Scientist: What surface of the target does the binder cover?

Colleague: Mostly one face of a helix near the C-terminus, plus the strand beside it. The target is a DUF559 domain-containing protein from Myxococcia, and the binder is a nanobody. Every structure and outcome here comes from computation, with nothing measured.

Scientist: I'll number each chain sequentially, without an antibody scheme. The target is: MKRKRVKPILRQRAAELRKNETSTEIVLWKYLRKKRMCGLTFRRQHPIGDFIVDFYCPKIGLVIELDGLVHKTQQERDVERSRLLQAIGCTIIRFENHLVFEQLDLVLGNIRTVCLALSSKG

The starting binder is: QVQLQESGGGLVQPGGSLRLSCAASGRTFSNNAMSWFRQAPGKEREFVATAAGIVVNTFYADSVQGRFTVSRDNAKNTVYLQMNSLKPEDTAVYYCAISGAGGPPYLYDYWGQGTQVTVSS

Computed backbone of the complex, before any changes:
């Protein structure tokens, strides 16, 4: 009895979705790793308090998050998460995943501008 | 061809206010970071404020935090700097700068010619 045929298809689709999210992270990581962004150290999937964030720069307290589709419910959760991270002393910025592919240079320019601004605080 | 034109500078007494404008022409900069810098005589150019563009965050140098406010009007392709509670140490030439679409080695591709702000009694 092949009662789990749909199960293998669902596993394949879940793996493809994780691969797509990994691809976006891999693209951005190429520019953040090895101190390539303003000479700052970034870490991936880093725990801060009760959260695991996509990218984190400890020196300036910067959190960068890559979000999937923009929905009203997702926006409300993102605002709450940002407030909680800010209460711990972090600055959080968010980019929709499609911008990483469609407007990479502008995403990088925004990140660089934020890094320099936060570094000037001292 | 891209051009940035600052305006709104002048002479003001300590405690006064000024509003600087920087109008961009040649292309639209809706998602580009727009920033203000200043340079006092005999000093290096220093960061003042930025409106980051894609992200809605604004950032300020410590020396101006709480006194200056950066804002933008994308329909007018313009960035503003509201300067309140001005001090003599704010005296400088103020420049606007816009980050282009360039990669990591080129942070700001476009610069204005500057507008003088003088805070003196």
């Amino acid at each position: 009895m092949k009662r789990k045929r749909v199960k293998p298809i669902l596993r394949q689709r879940a793996a493809e979705l994780r691969k797509n999210e990994t691809s976006t992270e891999i693209v951005l990581w190429k520019y953040l790793r090895k101190k390539r962004m303003c000479g700052l150290t970034f870490r991936r999937q880093h725990p801060i308090g009760d959260f695991i964030v996509d990218f984190y720069c400890p020196k300036i307290g910067l959190v960068i998050e890559l979000d999937g589709l923009v929905h009203k419910t997702q926006q409300e959760r993102d605002v709450e998460r940002s407030r909680l991270l800010q209460a711990i002393g972090c600055t959080i910025i968010r980019f929709e995943n499609h911008l990483v592919f469609e407007q990479l240079d502008l995403v990088l320019g925004n990140i660089r501008t934020v890094c320099l601004a936060l570094s000037s605080k001292g | 061809q891209v051009q940035l034109q600052e305006s709104g500078g002048g002479l003001v007494q300590p405690g006064g206010s000024l509003r600087l404008s920087c109008a961009a022409s040649g292309r639209t900069f809706s998602n580009n970071a727009m920033s203000w810098f200043r340079q006092a005589p005999g000093k290096e150019r220093e960061f003042v404020a930025t409106a980051a563009g894609i992200v809605v965050n604004t950032f300020y140098a410590d020396s101006v935090q709480g006194r200056f406010t950066v804002s933008r009007d994308n329909a007018k392709n313009t960035v503003y700097l509201q300067m309140n509670s001005l001090k003599p140490e704010d005296t400088a030439v103020y420049y606007c700068a816009i980050s282009g679409a360039g990669g990591p080695p080129y942070l700001y591709d476009y610069w204005g010619q500057g507008t003088q702000v003088t805070v003196s009694s």

Where do they meet?

Colleague: In CDR2, binder I54 lies against target F95, L106, V107 and N110, and binder F59 covers target T91, V114, A117 and L118. CDR1 meets target Q103, L106, N110 and T113, while CDR3 rests binder L107 on target R112 and L116. Each trial is compared with the template, meaning the best design so far.

Scientist: The first trial changes N to D at position 57, S to R at 99 and Y to P at 108. Is that likely to harm binding?

Colleague: Yes, it is predicted to be very harmful, and no reliable complex emerges. Binder N57 in CDR2 only grazed the target's strand, and S99 and Y108 in CDR3 grazed the helix. Arginine may be crowded near target G109, or proline may distort the loop, but the mutations can't be separated.

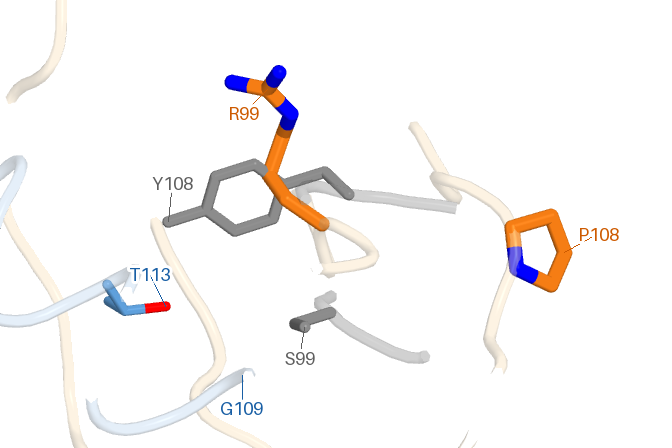
S to R at 99 and Y to P at 108, laid onto the template's pose near target G109 and T113, with old side chains gray, new ones orange and target residues blue. These views use one predicted model apiece and draw its polar contacts as dashes; the text goes by what most predictions agree on, which may be fewer bonds.

Scientist: Do G to N at position 102 and G to A at 103 strengthen or weaken binding?

Colleague: Neither; predicted binding stays about the same. Both CDR3 glycines only brushed the target. Binder N102 makes a backbone hydrogen bond to target R112, A103 has no lasting contact, and binder N57 settles against target I93. Those gains seem too small to matter, and the template stays.

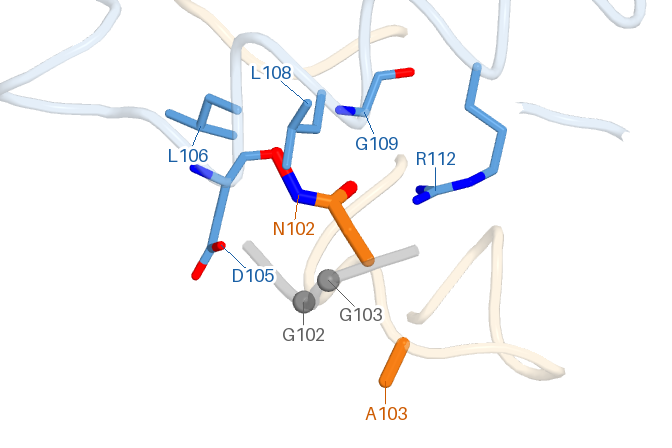
G to N at 102 and G to A at 103, with target D105, L106 and R112.

Scientist: Suppose I claim that A to I at position 33, F to Y at 59 and Y to K at 108 make a better binder. Do you agree?

Colleague: I disagree; predicted binding is far worse, with no dependable pose. Binder A33 in CDR1 sat against target T113, perhaps leaving no room for isoleucine. Tyrosine at 59 would bring a hydroxyl to a largely nonpolar patch, and lysine at 108 adds charge at the edge. Any could contribute.

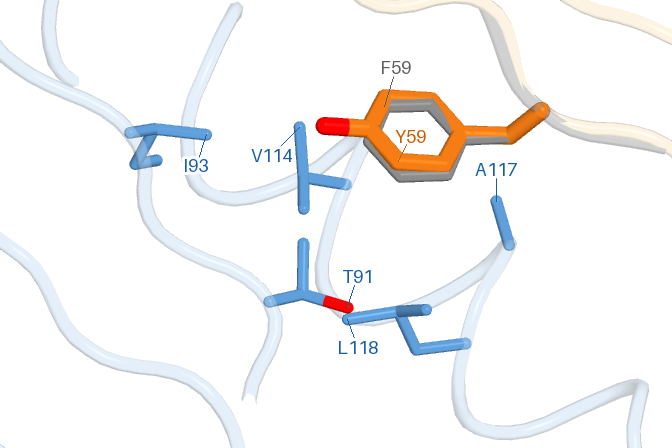
F to Y at 59, laid onto the template's pose near target T91, V114, A117 and L118.

Scientist: Should I prioritize I to L at position 54, S to D at 99 and A to G at 101?

Colleague: Yes, predicted binding rises, and this becomes the template. Binder L54 keeps the isoleucine's contacts and also reaches target L99. Binder D99 forms a salt bridge with target R112, where serine had only skimmed G109, and G101 remains peripheral. Binder Y60 gains a backbone hydrogen bond to target K121, while binder N31 loses its bond to target Q103. Fuller packing and charge pairing are both plausible reasons.

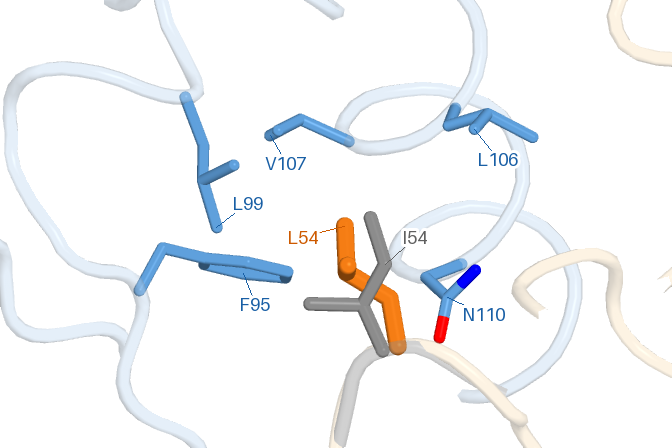
I to L at 54, with target F95, L99, L106, V107 and N110.

Scientist: What would you anticipate from A to L at position 52?

Colleague: A predicted improvement, so it is carried forward. In CDR2, the alanine offered only a backbone hydrogen bond to target N110, whereas leucine packs against target N110, T113 and V114. Binder G53 now bonds to N110 through its backbone, and binder N31 regains target Q103, though binder V55 loses target I93 and its own bond to N110. The larger nonpolar side chain probably fills spare room along the helix.

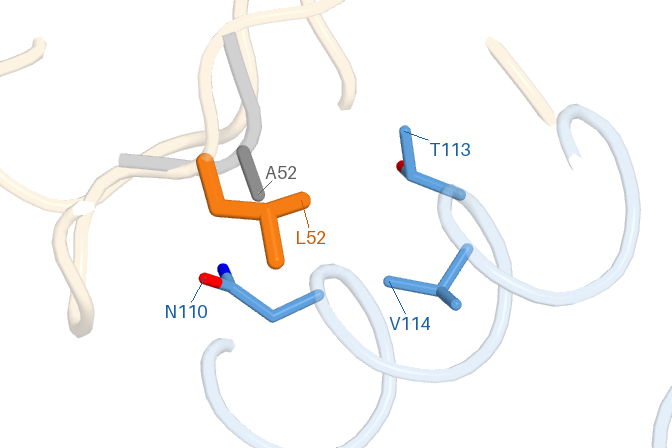
A to L at 52, with target N110, T113 and V114.

Scientist: Is G to N at position 103 likely to be harmful?

Colleague: No, likely neutral, and the template is unchanged. The glycine brushed target R112, and asparagine finds no steady partner. Binder D99 moves against target G109, without evident benefit.

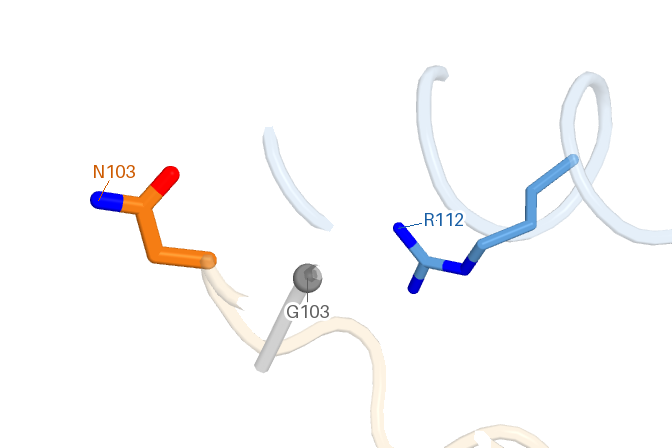
G to N at 103, with target R112.

Scientist: Take L to A at position 52, G to Y at 53 and L to R at 54. Stronger or weaker?

Colleague: Predicted to be much weaker, without a trustworthy pose. This undoes the helpful leucine at 52, puts a ring where glycine bonded closely to target N110, and sends a charge toward the nonpolar pocket around target F95. Each is a plausible liability.

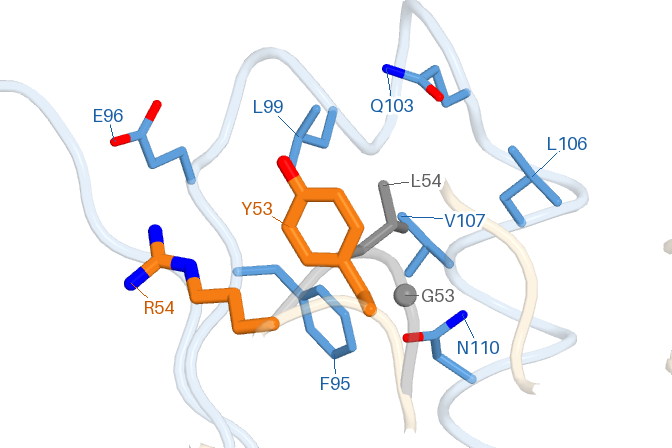
L to R at 54 and G to Y at 53, laid onto the template's pose near target F95, L99, L106 and N110.

Scientist: My next claim is that L to M at position 54, G to N at 102 and Y to D at 108 beat the template.

Colleague: I disagree; they are predicted to be about equal, so the template stands. Methionine keeps the leucine's contacts and adds target Q103, suggesting the pocket accepts another nonpolar chain. Binder N102 and D108 hardly reach the target. Binder P104 gains target Y31 and L108, but binder F59 loses target A117 and binder L107 loses target L116.

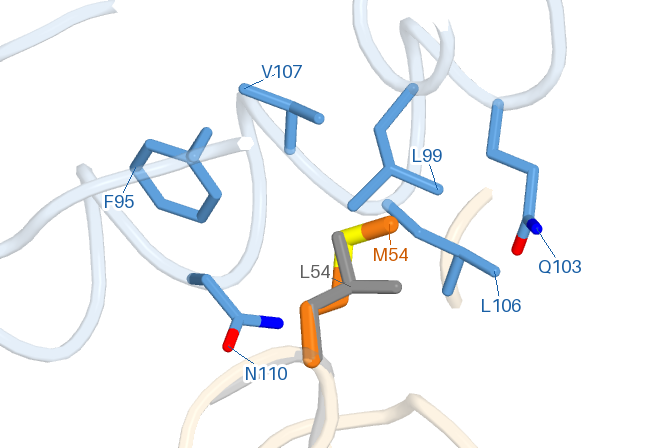
L to M at 54, with target F95, L99, Q103, L106 and V107.

Scientist: Are S to H at position 35 and P to G at 104 worth prioritizing?

Colleague: No, predicted binding falls sharply. Before and after, binder position 35 only grazes target T113 and position 104 only grazes target R112, so their own contacts don't explain it. Elsewhere, binder N31 loses its backbone bond to target N110, binder A33 leaves T113, and binder D99 loses its salt bridge. Added bulk or a looser CDR3 may unsettle the neighbors.

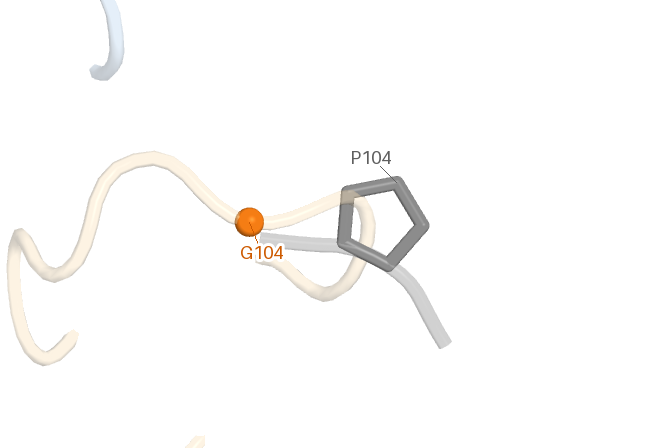
P to G at 104, with the old binder laid onto the new pose and no target residue near enough to draw.

Scientist: What do you expect from A to I at position 33, L to V at 52 and D to N at 99?

Colleague: A steep predicted decline, with no convincing complex. Isoleucine may again crowd target T113, valine shortens the side chain that reached target V114, and asparagine lacks the charge that paired with target R112. This trial can't apportion blame.

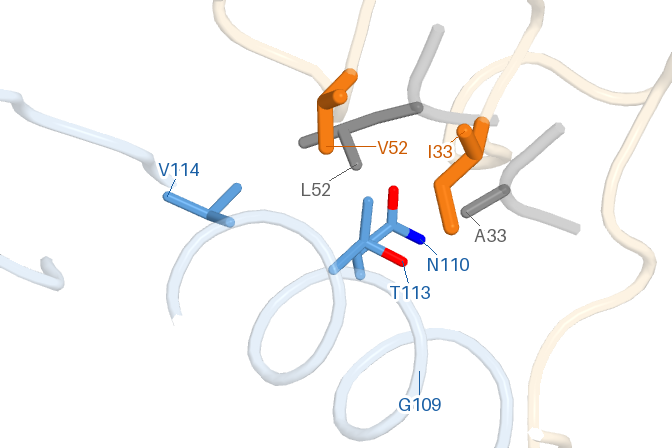
L to V at 52 and A to I at 33, with target N110, T113 and V114.

Scientist: Would A to L at position 33 with L to F at 107 be harmful?

Colleague: Yes, likely very harmful; the pose becomes unreliable. Phenylalanine may fit poorly where binder L107 lay on target R112 and L116. Still, every variant enlarging binder A33 has fared badly, which suggests tight space against target T113, though that mutation never comes alone.

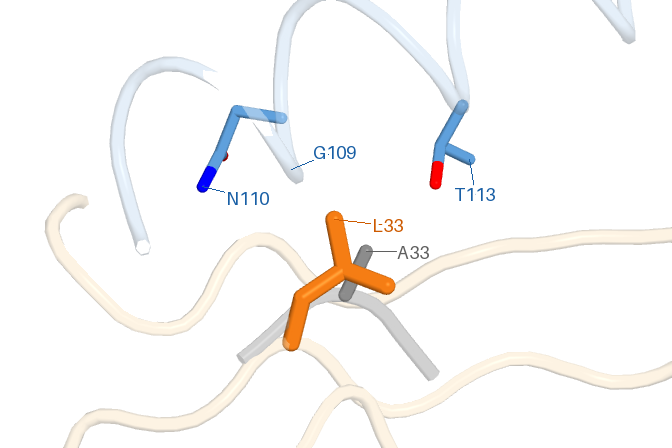
A to L at 33, with target G109, N110 and T113.

Scientist: Does L to K at position 54 strengthen or weaken binding?

Colleague: It is predicted to weaken it greatly, leaving no credible pose. Here a single mutation is responsible. The leucine nestled among target F95, L99, L106 and V107, and burying a charged amine there would cost its contact with water. That fits isoleucine, leucine and methionine all being accommodated.

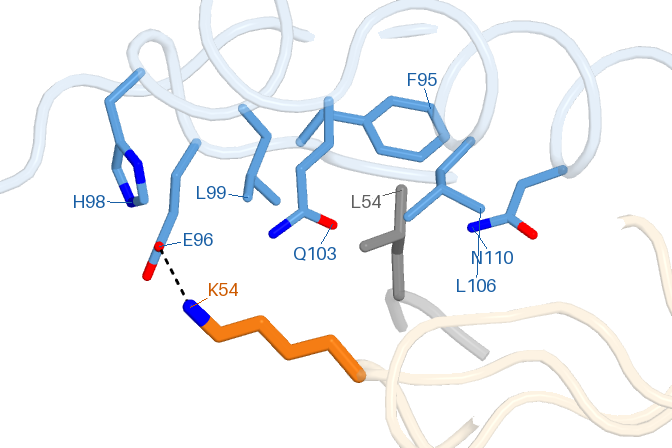
L to K at 54, with target F95, L99, L106 and N110.

Scientist: Would you agree that G to E at position 53, L to R at 54 and L to G at 107 make a better binder?

Colleague: No, it is modelled as far worse, with no settled placement. Charge at 54 is suspect, given the lysine result. Glutamate may also disturb the backbone bond to target N110, and glycine removes the side chain that covered target R112 and L116.

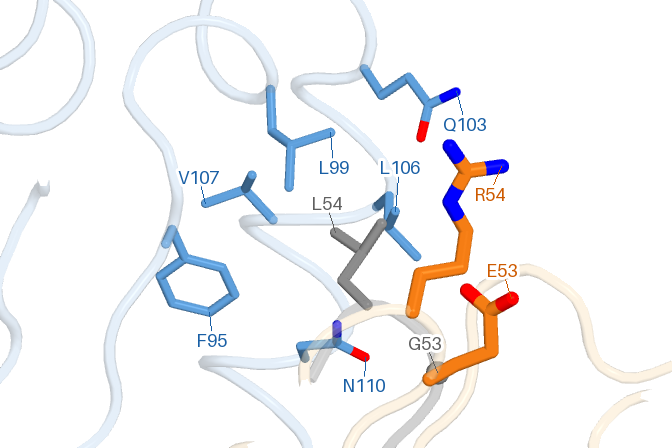
L to R at 54 and G to E at 53, with target F95, L99, V107 and N110.

Scientist: Should I prioritize V to A at position 55 with L to M at 107?

Colleague: There's no particular reason to; predicted binding is unchanged, so we keep the template. Alanine in CDR2 still touches target F95 and adds a backbone bond to target N110. Methionine keeps target R112 and L116 and adds T113. Meanwhile binder L54 loses its packing on N110, and binder F59 loses target A117, so the changes may cancel.

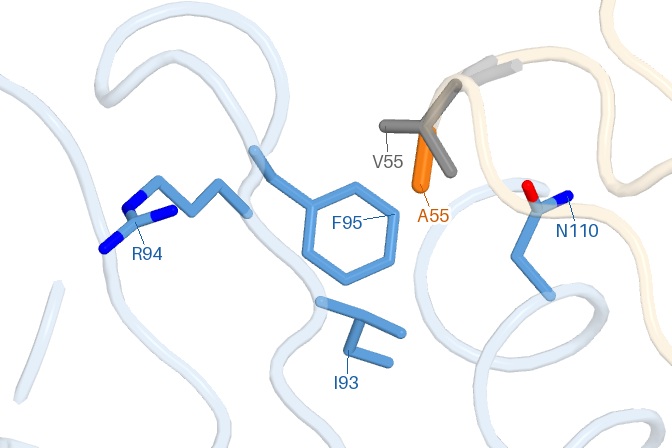
V to A at 55, with target I93, F95 and N110.

Scientist: What would you anticipate from V to I at position 55 and D to N at 99?

Colleague: Essentially no predicted change, and neither is kept. Isoleucine adds target I93 to the valine's contact with F95. Asparagine gives up the salt bridge but packs against target G109 and hydrogen bonds to its backbone and to target T113. Binder G102 also gains a backbone bond to target R112. The salt bridge therefore looks replaceable, at least in this combination.

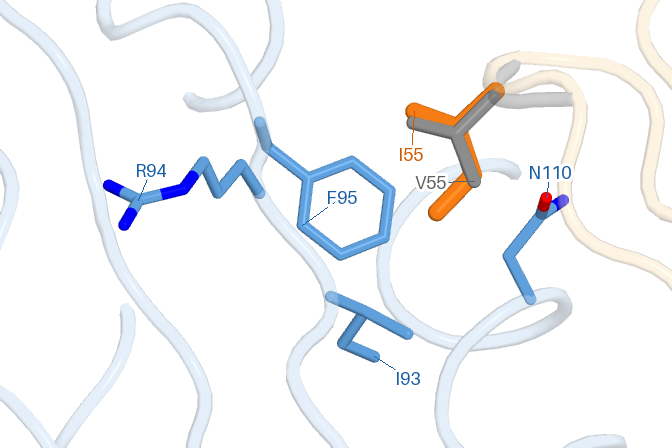
V to I at 55, with target I93, R94 and F95.

Scientist: Are G to R at position 103 and Y to T at 108 likely to hurt?

Colleague: No, they are likely beneficial, and both enter the template. Where glycine only brushed target R112, arginine packs against target Y31 and L104 and forms a salt bridge with target D105. Threonine makes no steady contact, but the tyrosine hardly touched the target either. Some packing is lost, including binder L107 on R112 and binder F59 on target A117. Arginine's reach and charge are the likelier explanation, since alanine and asparagine found no partner here, though the pair isn't separated.

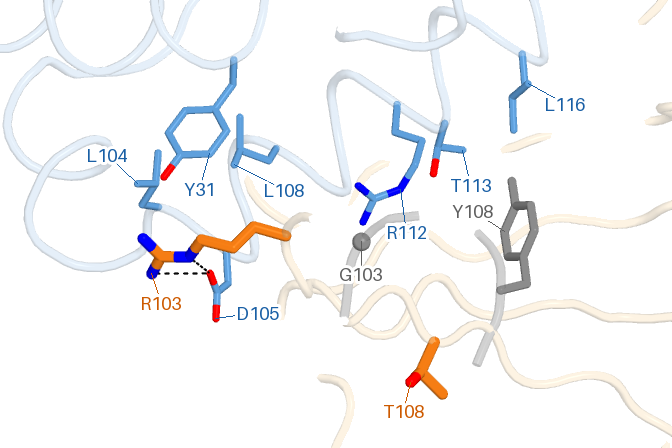
G to R at 103 and Y to T at 108, with target Y31, L104, D105 and R112.

Scientist: Does G to E at position 101 strengthen or weaken binding?

Colleague: It is predicted to weaken it, so the template stays. The glycine skimmed target D105, L106 and R112, while glutamate holds no steady contact. Target R112 trades its salt bridge with binder D99 for one with binder D109, and binder Y60 loses its bond to target K121. Repulsion from target D105 or reduced loop flexibility could be responsible.

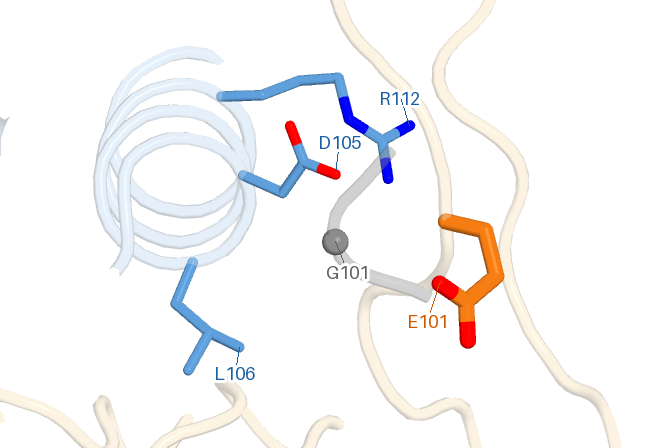
G to E at 101, with target D105, L106 and R112.

Scientist: Which design is best overall?

Colleague: The current template, predicted to bind far better than the start, with a confidently modelled interface. It carries A to L at 52, I to L at 54, S to D at 99, A to G at 101, G to R at 103 and Y to T at 108. Its sequence is: QVQLQESGGGLVQPGGSLRLSCAASGRTFSNNAMSWFRQAPGKEREFVATALGLVVNTFYADSVQGRFTVSRDNAKNTVYLQMNSLKPEDTAVYYCAIDGGGRPPYLTDYWGQGTQVTVSS

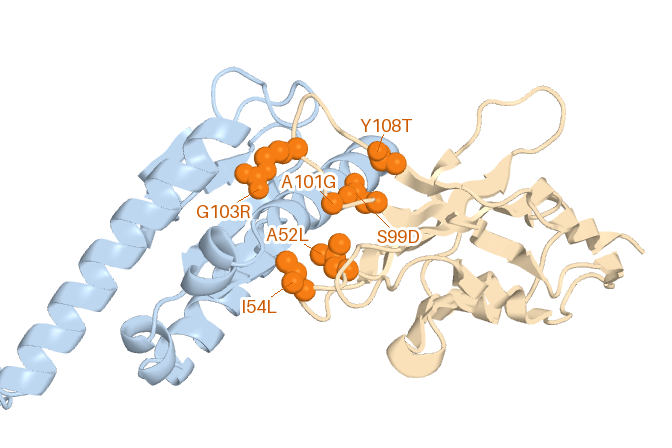
The whole final complex, with the target pale blue, the binder pale orange and side chains that differ from the start as orange spheres.

Scientist: So what does this target want from a binder?

Colleague: The predictions favor a nonpolar CDR2 core: leucine at 52 along the helix, leucine or methionine at 54 in the pocket by target F95, and F59 over target V114 and L118. Binder N31, G53 and L54 surround target N110 with backbone hydrogen bonds. In CDR3, they favor arginine at 103 facing target D105, and aspartate at 99 facing target R112, though asparagine can serve. Binder positions 55, 102 and 108 tolerate some variety.

They argue against positive charge at 54 and glutamate at 101. Less certainly, because those mutations came with others, they favor keeping binder positions 33, 35 and 53 small and retaining the proline at 104.